Interviewer: The target is a MoaD family protein from Coprothermobacter proteolyticus: MKLEVEFFATLRLKLPKPTYEVDMPEGSTVKDLMRELDRITGQPVSEELFRGDEVIPGTVLLLNGKNILHLNGIHTPLEPGKVAVFPPVAGG

The starting antibody Fv, with heavy (HC) and light (LC) chains each numbered sequentially, is: VH: EVQLQQSGPELVKPGASVKISCKASGYTFTNDDMHWVKQSHGKSLEWVGYTIALVNWDGYNQKFKSKATLTLDNSSRTAYMELRSLTSEDSAVYYCVRYAENYNSAIFLYWGQGTTLTVSS VL: DIKMTQSPSSMYASLGERVTITCKASQGINDIVSWFQQKPGKSPKTLIYRASNLVDGVPSRFSGSGSGQDYSLTISSLEYEDMGIYYCLQYSSLPDTFGAGTKLELK

The two are predicted to dock like this:
């Protein structure tokens, strides 16, 4: 399945590109996506957003406009579309 | 106590615009999504769109993208929905709805009292 | 868009009767469904969140169940105050979508 991942705020400044097209296997979760994003960016993106399986307070991750905290958090099943990633504002 | 206080009923003429307000209290306004829902008299409910104050984000149901503008004023803890180029089809009760995050990733929906809009010649 | 097919559209039931209202989603929604009640002239009141969790202060005669695409709201023993219109709402995928409603009337 195809996903377009866009990074905002401090991650937009740290990463080589603001947007990545990612192809993920069917049945993948947000956790699997974080692992893949770490690989393709060469940066520890997952550690900016999660502590273990818990979302770091202030993180907003939108899957097709839905905050994953309103879904299943890091275990949310992926769907084709867009992912918007906002790290914690206070440099957290 | 979470409370959503909406502005009062509106009686307007076709072609006008109206701005409905929704004032929030009893929670941190920036932590949750504010959604808007249209209820046509005797009809099903329709989701209009939402705003997320924390990241200054909005999203619209495509059906309402040319009709509605959703804005926020964080200093007054108030969400706004402006409806423009009004027709009789816009006559409805409009609700603001707080999608509140709770423990265990649960979502509670807290509804405002509704704002009745009547568009009449 | 996820279509929520709610049934029945209306029903009559007697006090003390067990009442079941169903919603079928056009795709799986991972239990990300809410049930709410609307009495005439009032704003909606949420009863159930995330398919089966009862909101604090809602009578224990209300329960939710289901998984995947198929969800139900049950009132174990109908009371006079339970009259109104019941709706399901999926908030799994935008746009959020509602069932058409079930009008519950006492016989």
């Amino acid at each position: 399945m195809k996903l377009e991942v866009e990074f905002f705020a401090t991650l937009r400044l740290k990463l080589p590109k603001p947007t990545y097209e990612v192809d993920m296997p069917e049945g993948s979760t947000v956790k699997d996506l974080m692992r893949e994003l770490d690989r393709i960016t060469g940066q520890p993106v997952s550690e900016e957003l999660f502590r273990g399986d818990e979302v770091i307070p202030g993180t907003v991750l939108l899957l097709n406009g839905k905050n994953i905290l309103h879904l299943n958090g890091i275990h949310t099943p992926l769907e084709p579309g867009k992912v918007a990633v906002f790290p914690p504002v206070a440099g957290g | 106590e979470v409370q959503l206080q909406q502005s009062g009923p509106e009686l307007v003429k076709p072609g006008a615009s109206v701005k409905i307000s929704c004032k929030a209290s009893g929670y941190t306004f920036t932590n949750d999504d504010m959604h808007w829902v249209k209820q046509s008299h005797g009809k099903s409910l329709e989701w209009v769109g939402y705003t997320i104050a924390l990241v200054n984000w909005d999203g619209y149901n495509q059906k309402f993208k040319s009709k509605a503008t959703l804005t926020l004023d964080n200093s007054s803890r108030t969400a706004y929905m402006e409806l423009r180029s009004l027709t009789s089809e816009d006559s409805a009760v409009y609700y603001c709805v707080r999608y509140a995050e709770n423990y265990n990733s649960a979502i509670f929906l807290y509804w405002g009292q509704g704002t009745t809009l009547t568009v009449s010649s | 868009d996820i279509k929520m097919t709610q049934s029945p559209s209306s029903m009559y039931a007697s006090l003390g009767e067990r009442v079941t209202i169903t919603c079928k989603a056009s795709q799986g929604i991972n239990d990300i469904v809410s049930w709410f009640q609307q009495k005439p002239g009032k704003s909606p009141k949420t009863l159930i969140y995330r398919a089966s969790n009862l909101v604090d202060g809602v009578p224990s005669r209300f329960s939710g169940s289901g998984s995947g695409q198929d969800y139900s709201l049950t009132i174990s023993s109908l009371e006079y105050e339970d009259m109104g219109i019941y709706y399901c709402l999926q908030y799994s995928s935008l746009p959020d979508t509602f069932g058409a409603g079930t009008k519950l009337e006492l016989k």

Designer: All structures and outcomes here are computed, not measured.

Interviewer: HC Ile52 in CDR-H2 rests against target Leu62, and HC Ser105 in CDR-H3 grazes target Leu69 and Leu71. Does HC I52V + HC S105H improve recognition?

Designer: No, predicted recognition worsens. Val52 only brushes target Val60, and His105 skims target Glu54 and Leu69. The shorter valine may leave Leu62 less covered, though either mutation could be responsible.

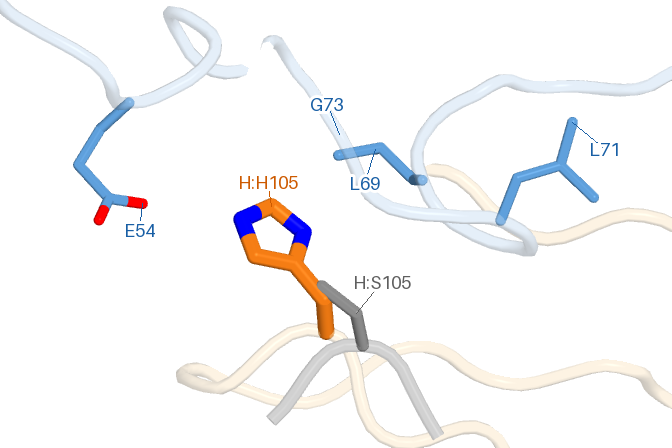
HC S105H near target Glu54, Leu69 and Leu71, with the old side chain gray, the new one orange and target residues blue. Only one of the repeated predictions is pictured each time, with dashes for its possible hydrogen bonds; the discussion ignores those that don't recur across predictions.

Interviewer: HC Tyr50 hydrogen-bonds to the backbone of target Gly65, while LC Ser92 brushes target Lys66 and Leu71. What does HC Y50M + LC S92L do to binding?

Designer: It sharply weakens predicted binding. No reliable pose emerges. Methionine lacks tyrosine's hydroxyl, and leucine adds bulk, so either might unsettle the fit.

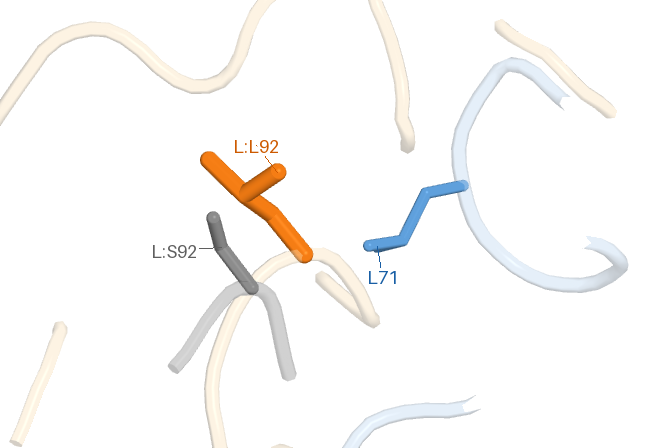
LC S92L beside target Leu71.

Interviewer: HC Tyr99 lightly touches target Lys66 and His70, and LC Leu94 lies against target Gly65 and Lys66. Is the binder worse than the reference, our best design so far, after HC Y99F + LC L94G?

Designer: Yes, it is predicted to bind worse. Phe99 meets His70 and Gly94 makes a backbone hydrogen bond to Lys66, but LC Tyr91 loses its own. The gains may not repay that loss and the missing leucine surface.

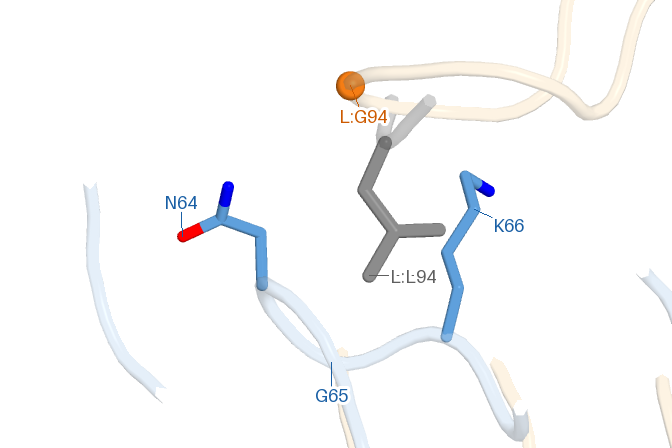
LC L94G with target Asn64, Gly65 and Lys66.

Interviewer: LC Asp96 in CDR-L3 forms a salt bridge with target Lys66. Does LC D96W improve recognition?

Designer: No, modelled recognition is far worse, and the complex cannot be placed with confidence. A bulky, neutral indole probably crowds the lysine while depriving it of its countercharge.

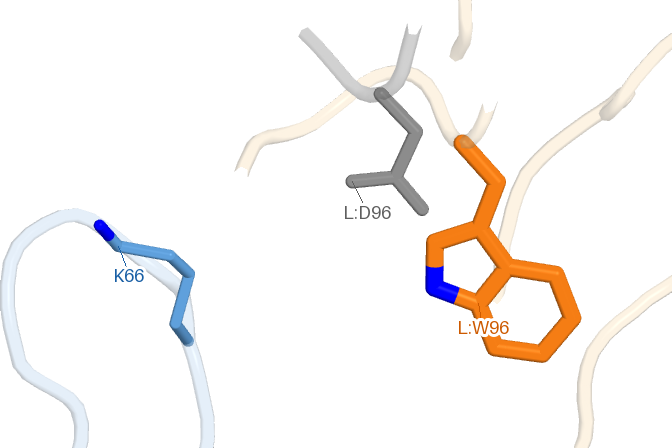
LC D96W beside target Lys66.

Interviewer: What does HC Y99L alone do, replacing the tyrosine that grazes target Lys66 and His70?

Designer: It weakens predicted binding. Leu99 sits against His70, as phenylalanine did, so closer contact there is no guarantee of improvement. Tyrosine's ring or hydroxyl may help in ways the contacts don't reveal.

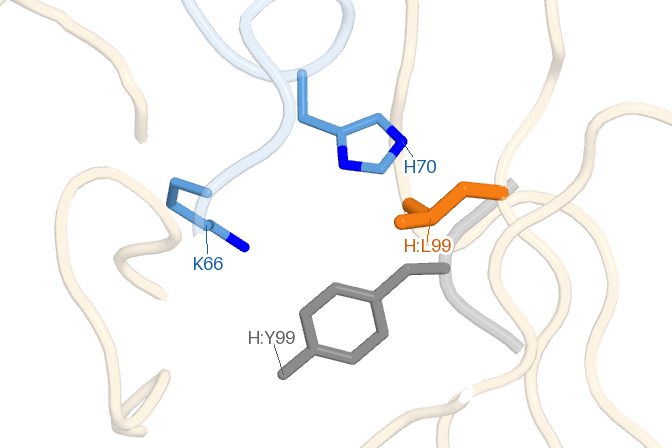
HC Y99L with target Lys66 and His70.

Interviewer: HC Tyr50 bonds to target Gly65, and LC Asp96 pairs with target Lys66. Is the binder worse after HC Y50E + LC D96R?

Designer: Yes, far worse in the prediction, with no dependable pose. Arginine would put positive charge beside the lysine, and glutamate cannot reproduce tyrosine's ring. Both are plausible causes.

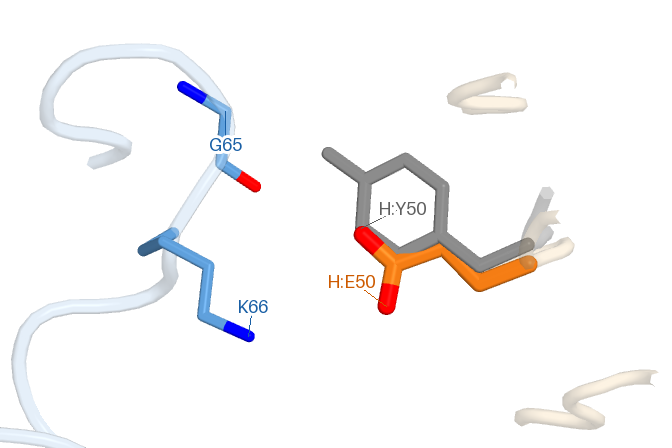
HC Y50E near target Gly65 and Lys66, with the variant laid onto the earlier design's pose.

Interviewer: HC Ile107 in CDR-H3 has no steady target contact, and LC Tyr91 hydrogen-bonds through its backbone to target Lys66. Does HC I107T + LC Y91T improve recognition?

Designer: Yes, predicted recognition improves, and this variant becomes the reference. Thr91 keeps the backbone bond, which needs no particular side chain, and Thr107 has no steady partner either. The contacts don't explain the gain or say which mutation supplies it.

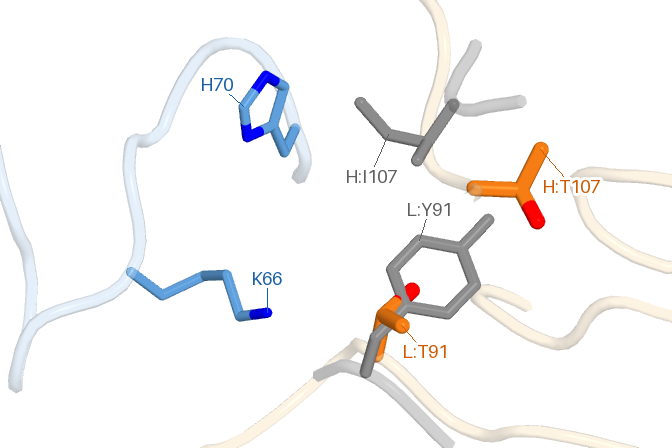
LC Y91T and HC I107T with target Lys66 and His70.

Interviewer: In this reference, HC Tyr103 leans on target Leu69, and LC Ser92 skims target Lys66 and Leu71. What does HC Y103S + LC S92H do to binding?

Designer: Nothing notable; predicted binding holds steady, and the reference stays. Ser103 loses Leu69, His92 adds a faint touch on target Glu79, and LC Arg50 gains a hydrogen bond to target Asn72. These changes may offset each other, or all matter little.

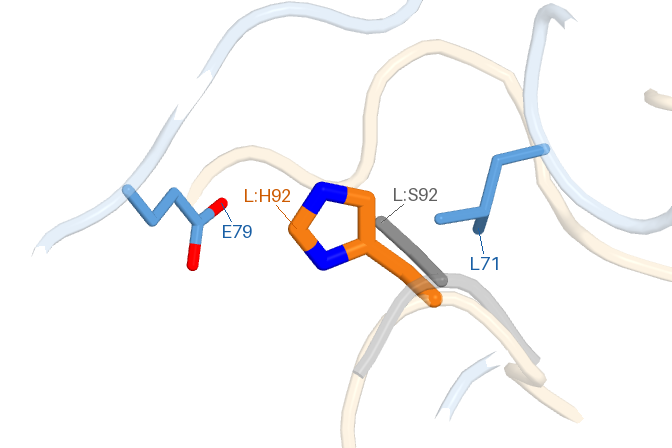
LC S92H near target Leu71 and Glu79.

Interviewer: HC Glu101 in CDR-H3 touched target Leu69 at the start but has no steady contact now. Is the binder worse after HC E101L?

Designer: No, it is predicted to bind better, and we carry this mutation forward. Leu101 nestles against target Leu69 and His70. A nonpolar side chain probably suits this helical patch better than a carboxylate, which is costly to strip of water.

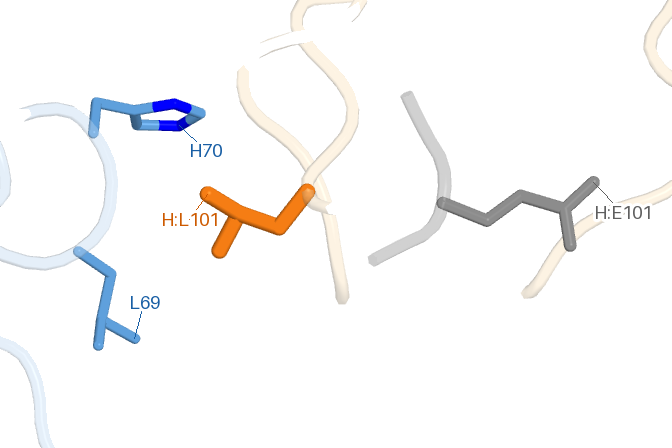
HC E101L with target Leu69 and His70, with the old binder laid onto the new pose.

Interviewer: HC Thr107 now touches and hydrogen-bonds to target His70, and LC Asp96 still pairs with target Lys66. Does HC T107Q + LC D96Q improve recognition?

Designer: No, computed recognition worsens. Gln107 keeps both interactions with His70, while Gln96 offers Lys66 only a neutral hydrogen bond. The lost charge is the likelier cause, consistent with the other replacements of Asp96, although this pair doesn't isolate it.

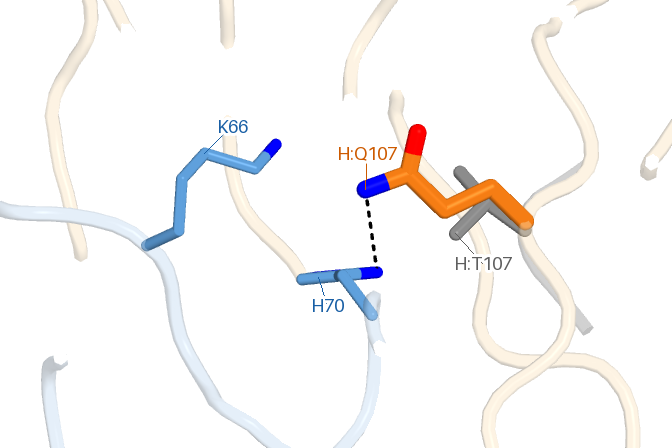
HC T107Q with target Lys66 and His70.

Interviewer: HC Leu54 covers target Gly58 and Val60, and LC Leu94 covers target Gly65 and Lys66. What does HC L54K + LC L94K do?

Designer: It greatly weakens predicted binding. Lys54 keeps Gly58 but loses Val60, and Lys94 merely grazes target Asn64 and Lys66. Lost nonpolar contact and repulsion from Lys66 could both contribute.

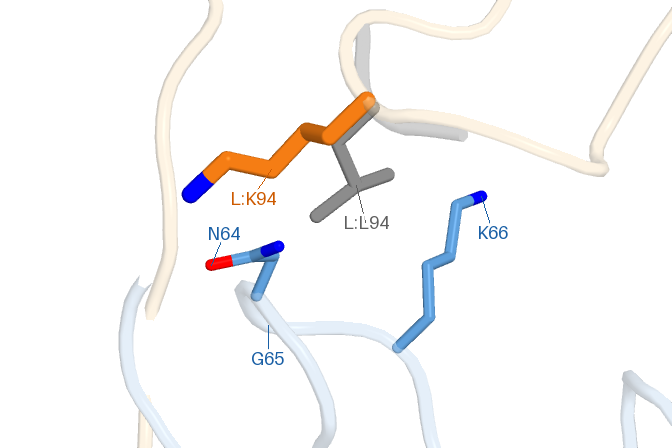
LC L94K with target Asn64, Gly65 and Lys66.

Interviewer: HC Tyr50 lies against target Gly65 and bonds to its backbone. Is the binder worse after HC Y50F?

Designer: Yes, the model has it binding worse. Phe50 makes no hydrogen bond and only brushes Gly65. Since just the hydroxyl is removed, that group likely anchors the ring to the target's loop.

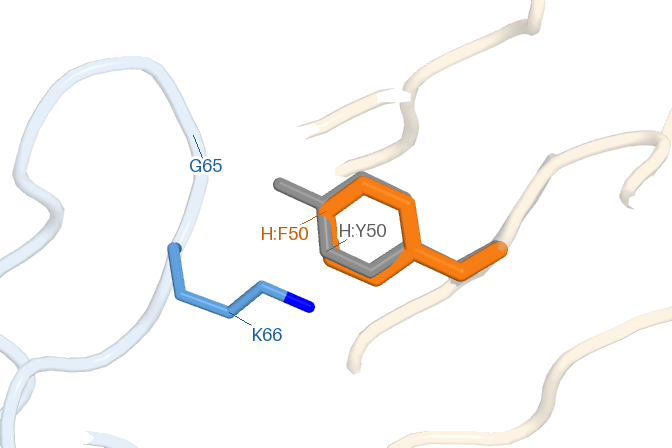
HC Y50F near target Gly65 and Lys66.

Interviewer: HC Val55 contacts target Val60 and Phe86, while HC Tyr99 grazes target Lys66 and His70. Does HC V55T + HC Y99Q improve recognition?

Designer: No, predicted recognition falls steeply. Thr55 keeps only Phe86, Gln99 presses against His70, and HC Thr107 loses its hydrogen bond to that histidine. A hydroxyl may suit the nonpolar strands poorly, and glutamine may disturb the arrangement around His70.

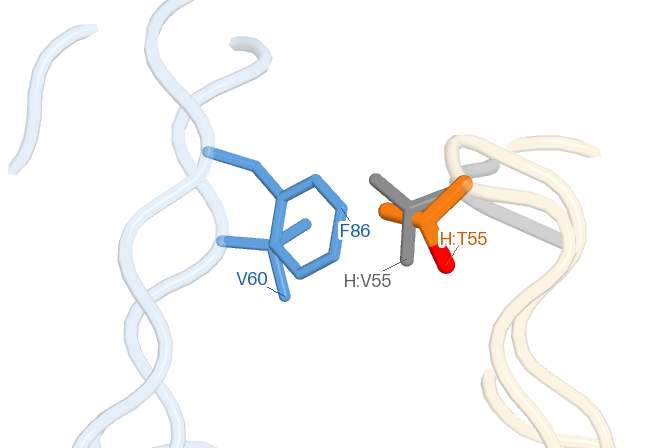
HC V55T with target Val60 and Phe86.

Interviewer: Take HC Val55 again, against target Val60 and Phe86, and LC Arg50 in CDR-L2, which hydrogen-bonds to the backbone of target Leu71. What does HC V55F + LC R50F do?

Designer: It weakens predicted binding severely, leaving no trustworthy pose. Phenylalanine may be too large for valine's niche, and its ring cannot donate arginine's hydrogen bond.

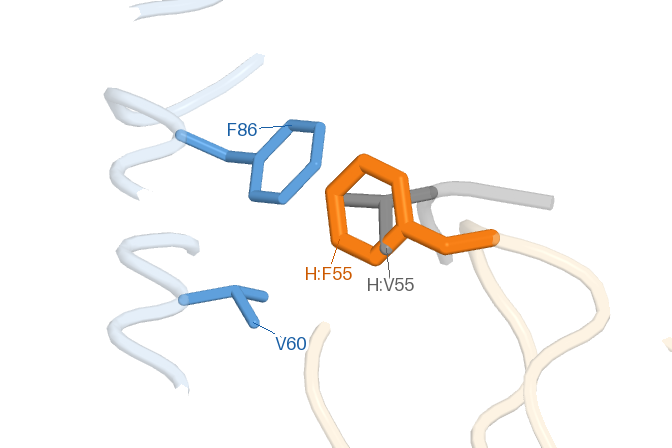
HC V55F beside target Val60 and Phe86.

Interviewer: HC Asp33 in CDR-H1 hydrogen-bonds to target His70. Is the binder worse after HC D33S?

Designer: Yes, it is expected to bind far worse. Ser33 just grazes target Gly65, and the pose shifts. HC Tyr50 loses its bond to Gly65, HC Ile52 slides from target Leu62 to Gly65, HC Leu54 trades target Gly58 for Phe86, and HC Val55 reaches target Phe8. The aspartate seems to hold the interface in register.

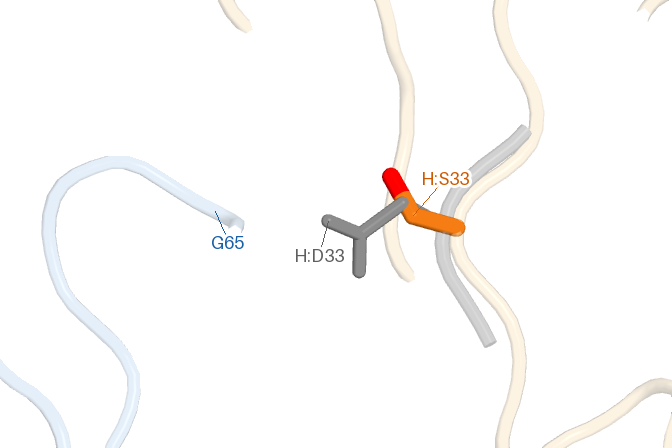
HC D33S near target Gly65, with the old binder laid onto the new pose.

Interviewer: HC Ser105 skims target Leu69, His70 and Leu71. Does HC S105G improve recognition?

Designer: No; predicted recognition is essentially unaffected, so serine stays. Gly105 retains only a light touch on Leu69, suggesting that the serine side chain contributes little.

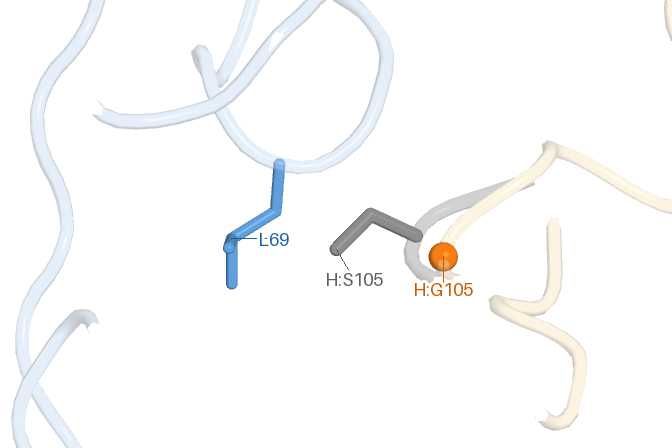
HC S105G beside target Leu69.

Interviewer: HC Ile52 rests on target Leu62, and HC Val55 on target Val60 and Phe86. What does HC I52Y + HC V55S do?

Designer: It weakens computed binding drastically, and no convincing pose is found. Tyrosine may overfill one site while serine leaves the other's nonpolar surface uncovered.

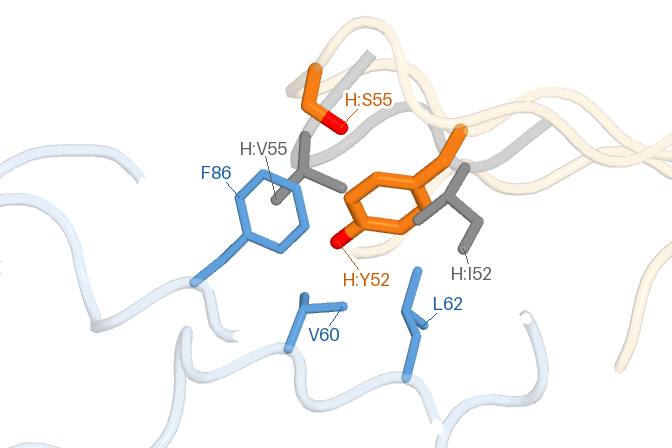
HC V55S and HC I52Y near target Val60, Leu62 and Phe86, with the variant laid onto the earlier design's pose.

Interviewer: Which design comes out best?

Designer: The one carrying HC E101L + HC I107T + LC Y91T. It is predicted to bind far better than the start, with a confidently modelled interface. Its sequence is: VH: EVQLQQSGPELVKPGASVKISCKASGYTFTNDDMHWVKQSHGKSLEWVGYTIALVNWDGYNQKFKSKATLTLDNSSRTAYMELRSLTSEDSAVYYCVRYALNYNSATFLYWGQGTTLTVSS VL: DIKMTQSPSSMYASLGERVTITCKASQGINDIVSWFQQKPGKSPKTLIYRASNLVDGVPSRFSGSGSGQDYSLTISSLEYEDMGIYYCLQTSSLPDTFGAGTKLELK

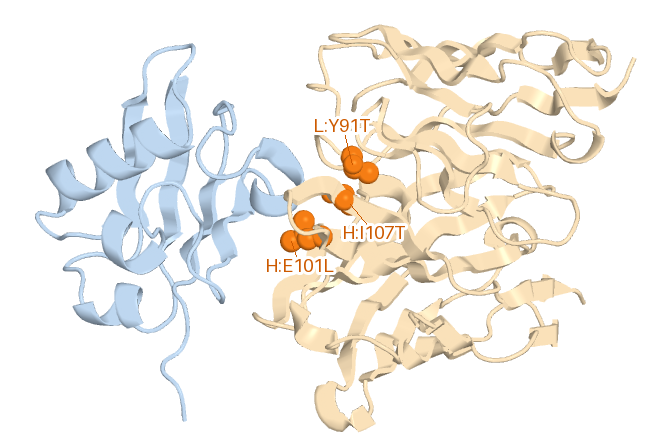
The whole final complex, with the target pale blue, the binder pale orange and side chains that differ from the start as orange spheres.

Interviewer: What does this target want from a binder?

Designer: The predictions favor nonpolar cover for its strand residues Val60, Leu62, Ala84 and Phe86, plus nearby Phe8. HC Ile52, Leu54, Val55 and Trp57 provide it, though the tryptophan is never varied.

At the target's Gly65 and Lys66 loop, they favor HC Tyr50 with its hydroxyl, a negative charge at LC Asp96, nonpolar contact from LC Leu94 and a backbone bond from LC Thr91. At its helix, they favor HC Leu101 against Leu69 and His70, with HC Asp33 and Thr107 hydrogen-bonding to that histidine. LC Ile32 and Arg50 hold target Leu71.

They argue against removing the Asp33 or Asp96 carboxylates, placing positive charge near target Lys66, or replacing HC Tyr99 just to gain contact. Polar or oversized replacements facing the strands also look unfavorable, though that evidence comes from paired mutations.